Fitting a minibinder to a HIT family protein

The surface this binder covers takes in an exposed strand near the start of the target, a nonpolar patch between that strand and a late helix, and neighboring loops rich in histidine and other polar residues. The target is a HIT family protein from the Terrabacteria group, possibly a single domain of it. No binding was measured, and every structure and outcome here is a computed prediction.

Target sequence: MAIVFLNKYPSLYGYVLVCPKEHREMVTGDFSPDEYLALQRVVYQIGEAVRKSVPAERVYILSLGSQQGNKHVHWHIAPLPPGVPFEDQQLAALSVNNGILDLSDEEMAAMADQIRANIEGL

Starting binder, 72 residues: SELERMKESLILLGAFAILDVVSEKYPDKELDKAQKIKKESGGKENKKVKEKVAKIISRVLLESGGLISVIN

The predicted pose of the binder on its target:
């Protein structure tokens, strides 16, 4: 149904993408209700795994639909650490314009291992 | 490994769709090659083209440490 992987150049530590395996361009129009809900159950389970794996005061979950050049829809799961100022929360925290984390392959693998260990019900 | 074989098999089922998302988040010369393979196929998913693309995606995600799970 889906593939789950870390954002390579994230604005936040623990930033995850949930990607349907089958091509879909329109949220929600390219899904049956049952397909959409089954995917959202995965998004829920991964969101809980991310929340448990990093210090997260808030978790943002969103899909922006398709865009030119990347028509395949996907979901973002982005944990907001404690202590982020109000003006830097929400969309500001997701923006690469406010900085990109430089994660080594080893840091990526360790984070993926932590999140994977916290996946339940899948 | 068994996990790696399973991940490659599951990626194969959605190789072209997954390629577009991974290419956006993982700027990598190997993914540029995979995008070229997709374009030269005219976007048509025959098994041999999908296997080439899926192998590249799998290698990039596994070597970077970025792969978390493949869900049925």
């Amino acid at each position: 149904m889906a593939i789950v992987f870390l954002n390579k150049y994230p604005s936040l530590y623990g930033y995850v993408l949930v990607c349907p395996k089958e091509h879909r361009e329109m949220v929600t129009g390219d899904f049956s209700p049952d397909e959409y809900l089954a995917l959202q159950r995965v998004v829920y389970q991964i969101g809980e795994a991310v929340r448990k794996s990093v210090p997260a005061e808030r978790v943002y979950i969103l899909s922006l639909g398709s865009q030119q050049g990347n028509k395949h829809v996907h979901w973002h799961i982005a944990p907001l650490p404690p202590g982020v100022p109000f003006e830097d929360q929400q969309l500001a925290a997701l923006s690469v314009n406010n900085g990109i984390l430089d994660l080594s392959d080893e840091e990526m693998a360790a984070m993926a291992d932590q999140i994977r260990a916290n996946i339940e019900g899948l | 490994s068994e996990l790696e074989r399973m991940k490659e098999s599951l990626i194969l089922l959605g190789a072209f769709a997954i390629l577009d998302v991974v290419s956006e988040k993982y700027p990598d010369k190997e993914l540029d090659k995979a995008q070229k393979i997709k374009k030269e196929s005219g976007g048509k998913e025959n098994k041999k083209v999908k296997e080439k693309v899926a192998k590249i995606i799998s290698r990039v995600l596994l070597e970077s440490g970025g792969l978390i799970s493949v869900i049925n």

The binder lays its second helix across the site and pairs a short strand with the target's. Each variant is built on the best design so far, called the working design, and compared with it.

Problem: Binder Gly14 and Lys25 sit in the second helix, the first grazing target Lys21 and the second resting on target Leu17. Is G14D with K25F a predicted gain, loss or wash?

Solution: A gain, and both changes carry forward. Phe25 packs against target Asn7, Leu17, His74 and His76 and forms a backbone hydrogen bond with Lys8. Asp14 makes one with target Lys21 and meets Glu22 and His23. A ring plausibly fills its pocket better than a flexible lysine, though either change could be contributing.

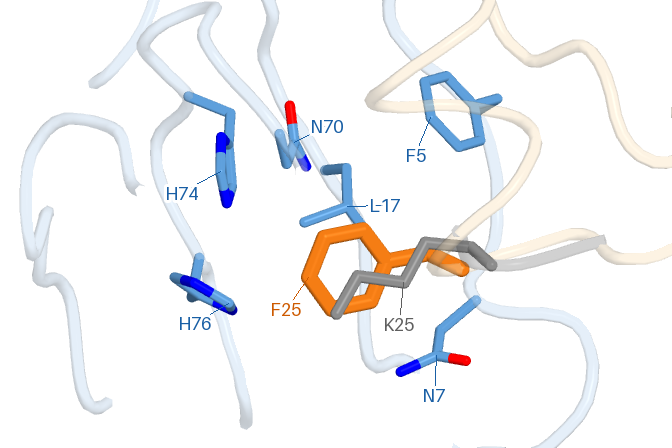
K25F near target Asn7, Leu17, His74 and His76, with the old side chain gray, the new one orange and target residues blue. The close-ups each come from a single predicted structure, whose polar contacts are dashed; some don't hold up in repeat predictions, and the text doesn't count them.

Problem: Binder Val21 nestles among target Phe5, Cys19, His72 and His74, while the binder's last residue, Asn72, hydrogen-bonds to target Lys21. How would binding shift with V21A and N72K?

Solution: It would likely weaken. Ala21 only brushes its neighbors, and Lys72 trades the Lys21 bond for a backbone bond to target Met1. An underfilled pocket is a reasonable suspect, but the changes are not separated.

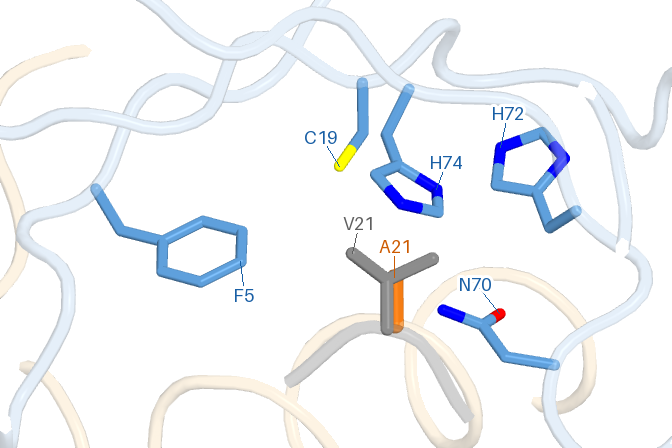
V21A beside target Phe5, Cys19, His72 and His74.

Problem: Binder Phe25 lies against target Asn7, Leu17, His74 and His76. What does F25I do to the strength of the complex?

Solution: It weakens it in the model. Ile25 touches target Phe5, Asn7 and Leu17 but loses both histidines and the backbone bond to Lys8. This lone change suggests that being nonpolar is not enough here, and that the ring's reach and flat face matter.

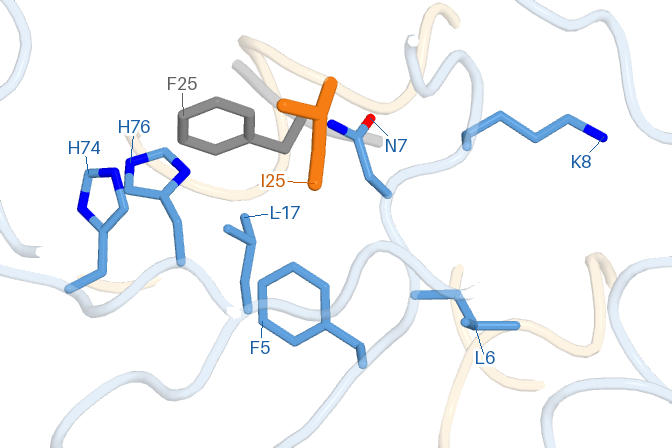
F25I among target Phe5, Asn7, Leu17, His74 and His76.

Problem: Binder Glu2, in the first helix, has only a glancing contact with target Arg116. Is E2T affinity-enhancing, affinity-reducing or neutral?

Solution: Neutral, by prediction, so the working design stands. Thr2 has no lasting target contact, and the glutamate was probably too peripheral to be missed.

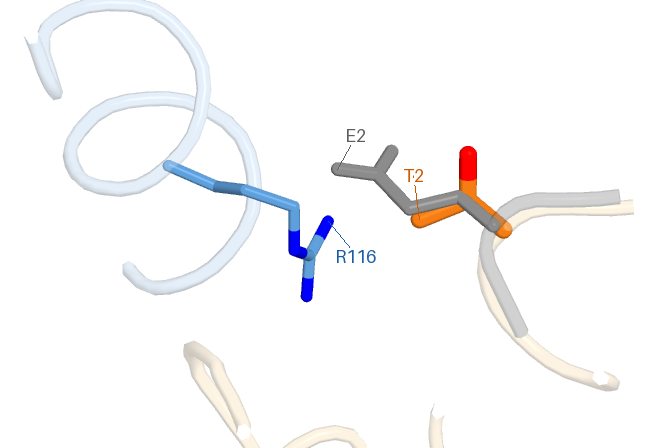
E2T with target Arg116.

Problem: Binder Val21 fills the pocket by target Cys19, and Ser64, in the fourth helix, skims target Asp105, Met108 and Ala109. What is the likely effect of V21S with S64H?

Solution: Likely a loss in binding. Ser21 hydrogen-bonds to target Asn70 but gives up the valine's packing. His64 touches target Lys8 and bonds to Asp105. The new polar contacts apparently cannot pay for the emptied pocket.

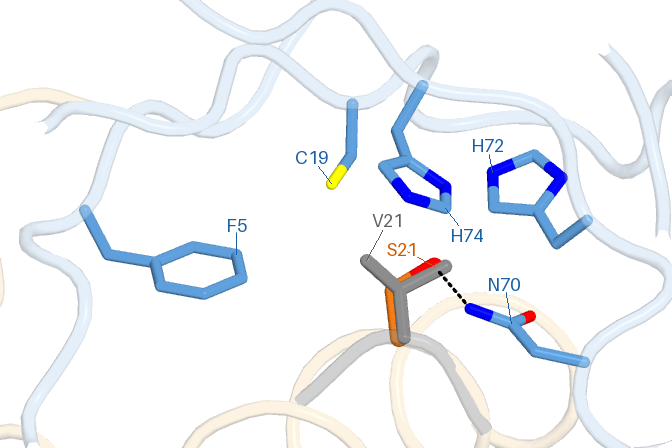
V21S near target Phe5, Cys19, Asn70, His72 and His74.

Problem: Binder Asp14 meets target Lys21, Glu22 and His23. Ile68, on the binder's strand, packs against target Val4, Phe5, Leu6, Val16, Ala112, Ile115 and Arg116. Do D14Y and I68L leave binding better or worse?

Solution: Worse, in the prediction. Tyr14 loses His23 and the backbone bond to Lys21. Leu68 keeps the strand pairing but no longer reaches Ile115 or Arg116. Isoleucine's branching may suit this patch better, although the tyrosine could share the blame.

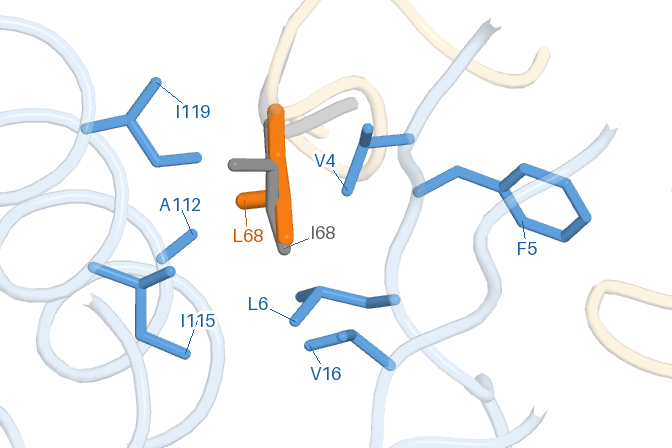
I68L among target Val4, Leu6, Val16, Ala112 and Ile115.

Problem: Binder Ile68 sits between the target's strand and helix. Ile71 pairs with the backbone of target Met1 and Ala2 and touches Val42, Ile46 and Leu122. Are I68W and I71M together a gain, loss or wash?

Solution: A large predicted loss. Trp68 contacts only target Ile3 and Val4, while Met71 keeps only Val42. The backbone bond from binder Gly66 to target Leu6 also goes. Tryptophan may be too bulky for the patch, and methionine is less inclined than isoleucine to form a strand.

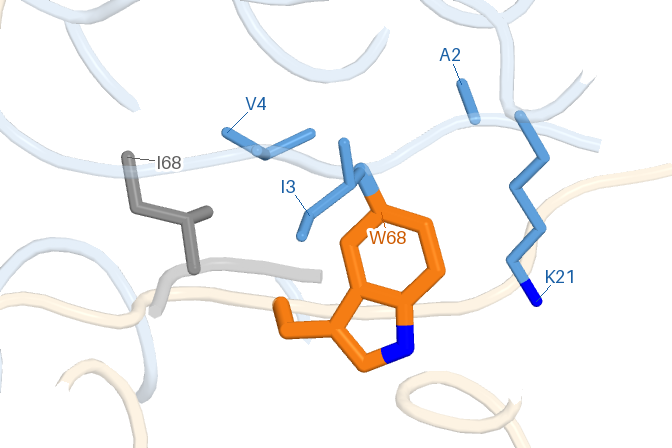
I68W near target Ile3 and Val4, with the old binder laid onto the new pose.

Problem: Binder Val21 touches target Phe5, Cys19, His72 and His74, and Phe25 sits a helical turn away against Asn7, Leu17, His74 and His76. How would binding respond to V21I and F25L?

Solution: It would probably weaken. Ile21 keeps the valine's partners, but Leu25 retains only Leu17. Given the earlier F25I result, the missing ring is the likelier cause.

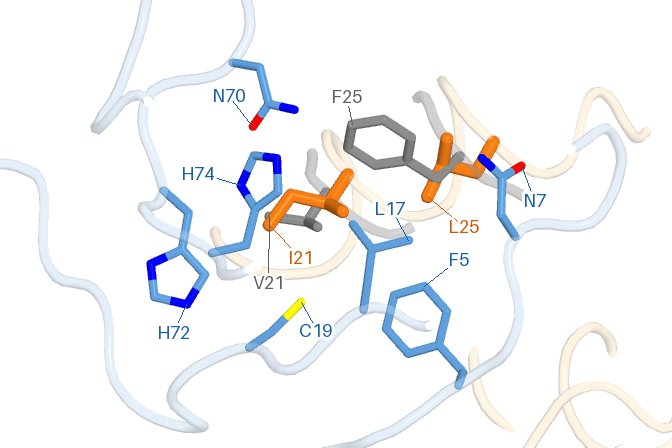
V21I and F25L near target Phe5, Leu17, Cys19, His72 and His74.

Problem: Binder Leu67 rests on target Ile3 and bonds through its backbone to Arg116, while Ser69 pairs with target Val4. What do L67I and S69A do to the complex's strength?

Solution: Nothing notable is predicted, and neither is kept. Ile67 loses Ile3 and Ala69 adds packing on Val4. Both backbone bonds survive, which may be what counts at these positions.

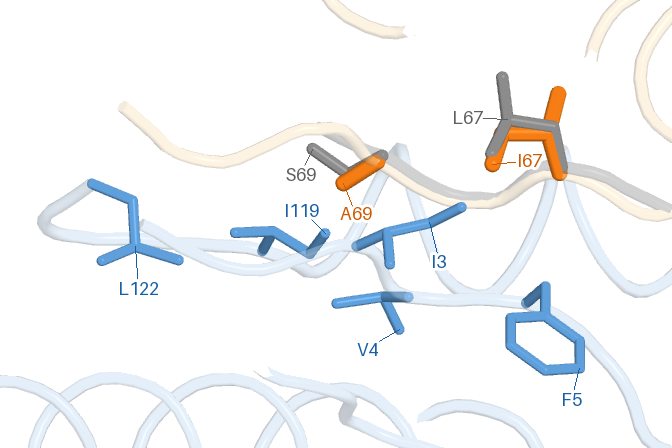
L67I and S69A beside target Ile3, Val4 and Phe5.

Problem: Binder Ile18, in the second helix, lies against target Ile3 and Lys21. Would you class I18D as enhancing, reducing or neutral for affinity?

Solution: Strongly reducing, according to the model. Asp18 forms a salt bridge with Lys21 but leaves Ile3, and binder Ala17 loses target His72. Stripping water from a charge beside a nonpolar surface probably costs more than the salt bridge returns.

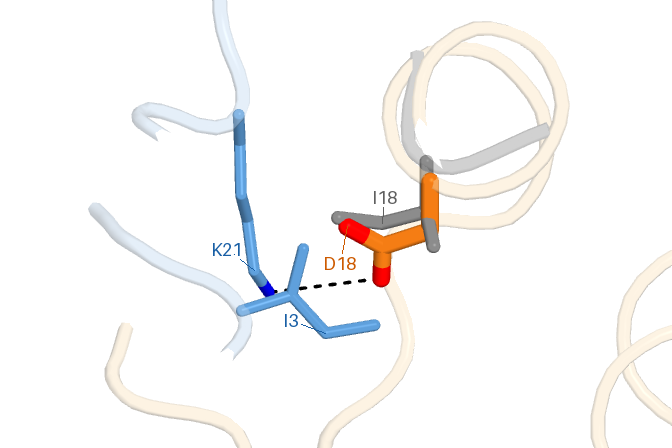
I18D with target Ile3 and Lys21, the old binder laid onto the new pose.

Problem: Binder Val21 occupies the pocket at target Cys19, and Ile68 the patch around Val16 and Ala112. What is the likely effect of V21P with I68Y?

Solution: Likely a severe loss. The binder cannot be placed on the target with confidence, so there are no new contacts to read. Proline tends to break helices and tyrosine may crowd the patch; either could be enough.

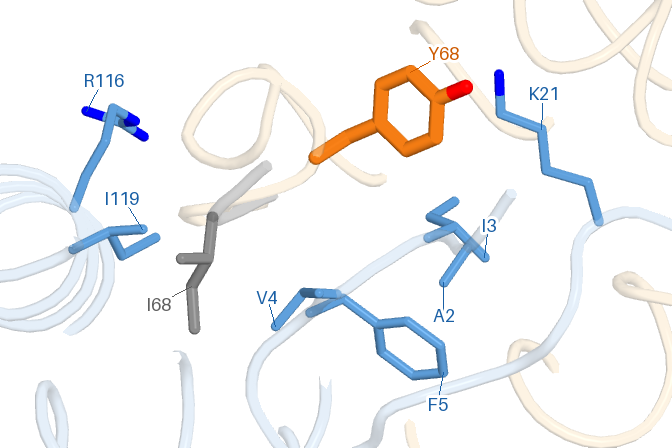
I68Y near target Ile3, Val4, Phe5 and Arg116, with the variant laid onto the earlier design's pose.

Problem: Binder Ile11, in a loop, has no lasting target contact, and Leu13, in the second helix, touches target Lys21. Is binding better or worse with I11T and L13K?

Solution: Far better in the prediction, and both join the working design. Thr11 stays off the target, Lys13 lies against target His23, and binder Met6 now meets target Ile3 and Lys21. Polar residues may suit this exposed corner, but the contacts do not explain so large a gain.

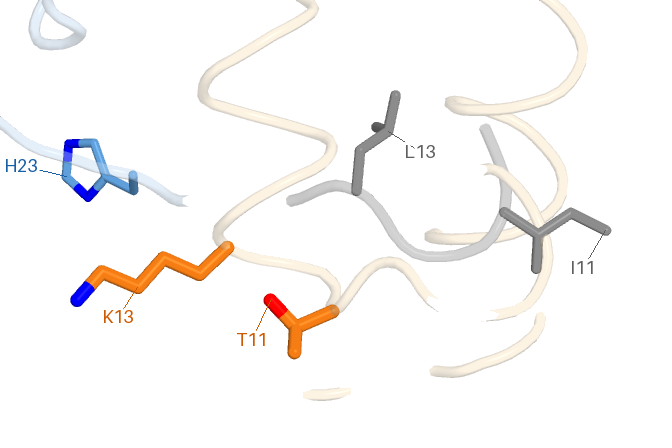
L13K and I11T with target His23, the old binder laid onto the new pose.

Problem: Binder Glu24, in the second helix, hydrogen-bonds to target Asn70, and Leu67 rests on target Ile3. Do E24R and L67F make a gain, loss or wash?

Solution: A large computed loss. Arg24 touches target His72 and holds Asn70 through a backbone bond, while Phe67 loses Ile3. Binder Met6 and Lys13 also lose their target contacts. Since Ile67 gave up Ile3 with little apparent cost, the charge reversal or the ring's bulk is the more plausible trouble.

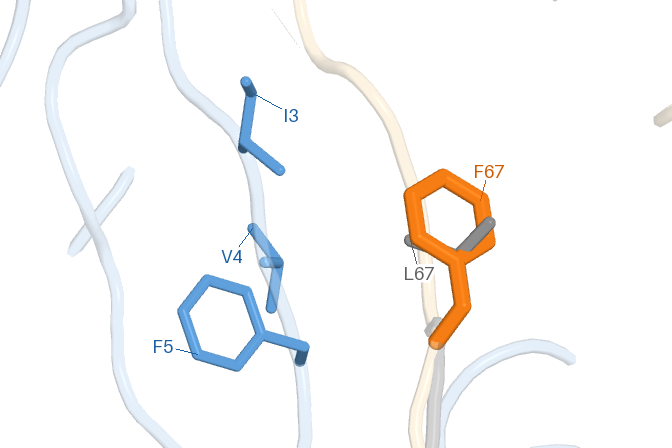
L67F beside target Ile3, Val4 and Phe5.

Problem: Binder Lys7, in the first helix, has no persistent contact with the target in the working design. How would binding shift with K7L?

Solution: It would probably strengthen, and the change carries forward. Leu7 makes no steady contact either, but binder Ile18 regains target Ile3 and Glu24 adds a hydrogen bond to target Gln67. The effect looks indirect, perhaps through how the helices settle.

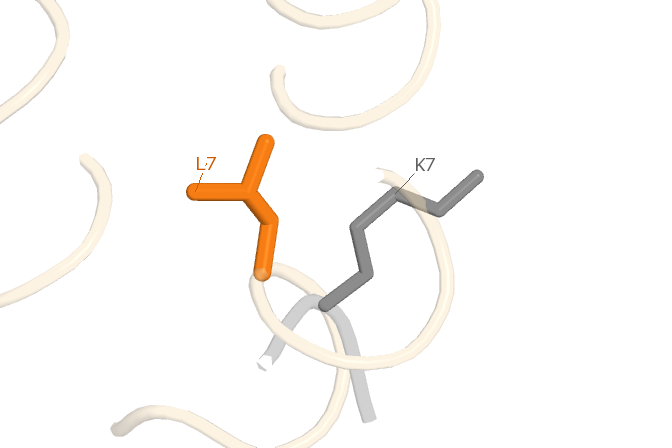
K7L, with no target residue close enough to be drawn.

Problem: Binder Ala17, in the second helix, sits against target His23 and His72, and Val70, on the strand, grazes target Ala2, Ile3 and Lys21. What do A17Y and V70A do to the complex?

Solution: They weaken it, as modelled. Tyr17 keeps both histidines and adds target Lys71, while Ala70 only brushes Ala2. Binder Leu67 and Ile68 lose some packing. The larger ring may nudge the binder aside, or alanine may loosen the strand.

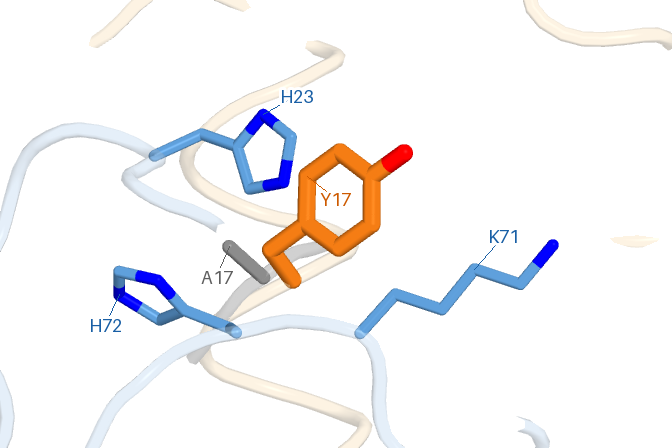
A17Y with target His23, Lys71 and His72.

Problem: Binder Leu10, in the loop before the second helix, leans on target Lys21. Is L10D affinity-enhancing, affinity-reducing or neutral?

Solution: It is predicted to reduce affinity. Asp10 loses that packing and ends up near the negative charge of target Glu22. Repulsion and lost nonpolar contact probably both contribute.

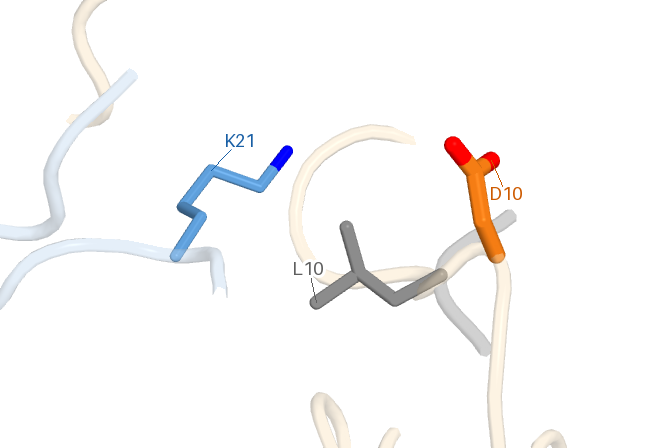
L10D near target Lys21.

Problem: Binder Met6, in the first helix, packs against target Lys21, and Ala17 against target His23 and His72. What is the likely effect of M6H with A17V?

Solution: Likely a loss. His6 hardly reaches Lys21, and Val17 finds no partners beyond alanine's. Methionine may fit the lysine's carbon chain better, and valine is a poorer helix former than alanine.

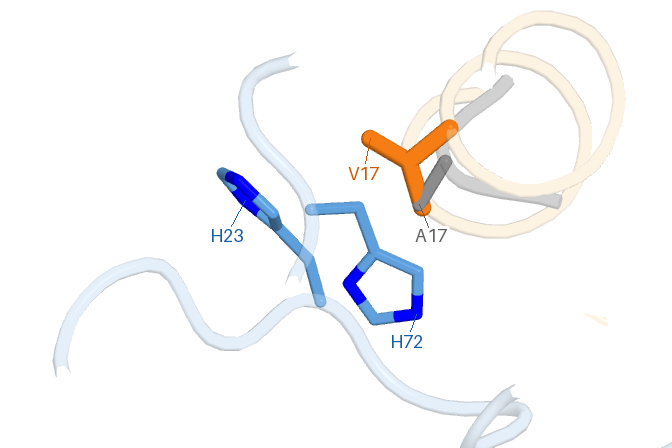
A17V with target His23 and His72.

Problem: Binder Tyr26, just past the second helix, touches target Phe5, Leu6, Lys8 and Met108 and bonds to the Leu6 backbone. Leu61, in the fourth helix, touches target Phe5. Do Y26H and L61F leave binding better or worse?

Solution: Neither; predicted binding is about equal, and the working design stays. His26 keeps the hydrogen bond and most of the packing, and Phe61 still meets Phe5. Each seems able to do its predecessor's job.

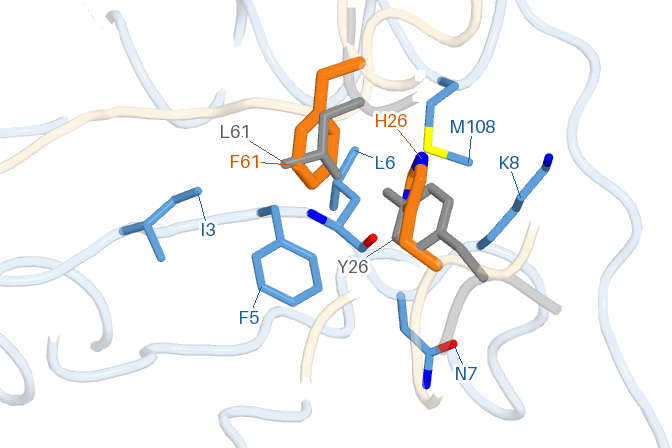
Y26H and L61F near target Phe5, Leu6, Lys8 and Met108.

Problem: Binder Ala17 touches target His23 and His72, and Glu24 hydrogen-bonds to target Gln67 and Asn70. Is A17V with E24K a gain, loss or wash?

Solution: A predicted loss. Val17 keeps the same neighbors, but Lys24 bonds only to Gln67. Glutamate may suit this pair of amides better, though valine appears in another losing variant and could also be responsible.

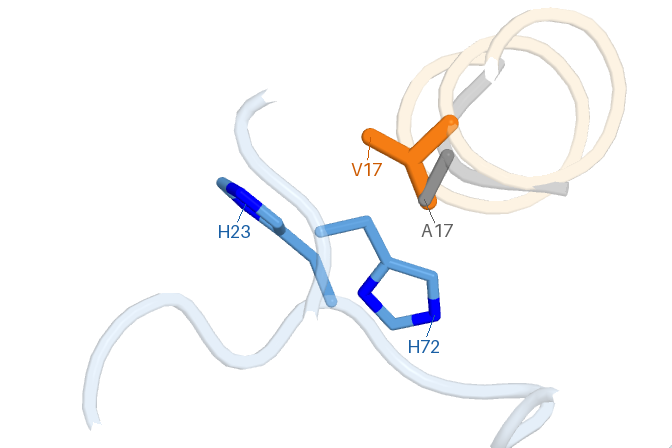
A17V against target His23 and His72.

The best design overall carries K7L, I11T, L13K, G14D and K25F. It is predicted to bind far better than the start, with a confidently modelled interface.

Final sequence: SELERMLESLTLKDAFAILDVVSEFYPDKELDKAQKIKKESGGKENKKVKEKVAKIISRVLLESGGLISVIN

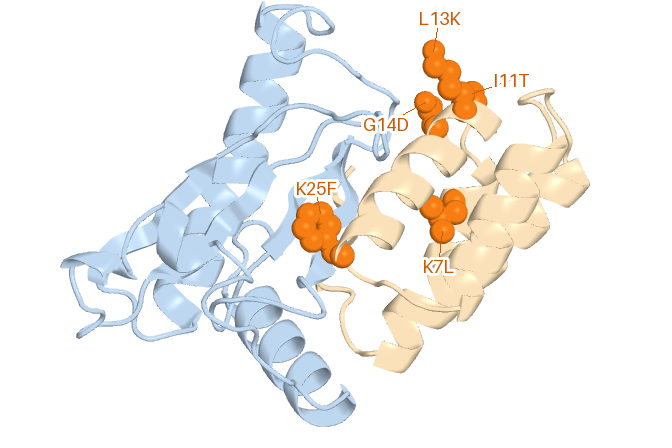
The final complex, with the target pale blue, the binder pale orange and side chains that differ from the start as orange spheres.

For this target, the predictions favor a binder strand paired with the target's first strand, with isoleucines at binder positions 68 and 71 covering the nonpolar surface alongside. On the second helix they favor an aromatic ring at 25 that reaches target His74 and His76, a valine-sized nonpolar group at 21, and a nonpolar residue at 18 against target Ile3. Binder position 26 seems to accept tyrosine or histidine, either bonding to the target Leu6 backbone.

Around the edge, the predictions favor leucine at binder positions 7 and 10. Evidence from paired changes also points to Met6, Thr11, Lys13, Asp14, a small Ala17 and an acidic Glu24. The clearest things to avoid are aspartate at 10 or 18 and losing the ring at 25. Bulky aromatics at 68, a small residue or proline at 21, and positive charge at 24 also look unfavorable, though each was seen only alongside another change.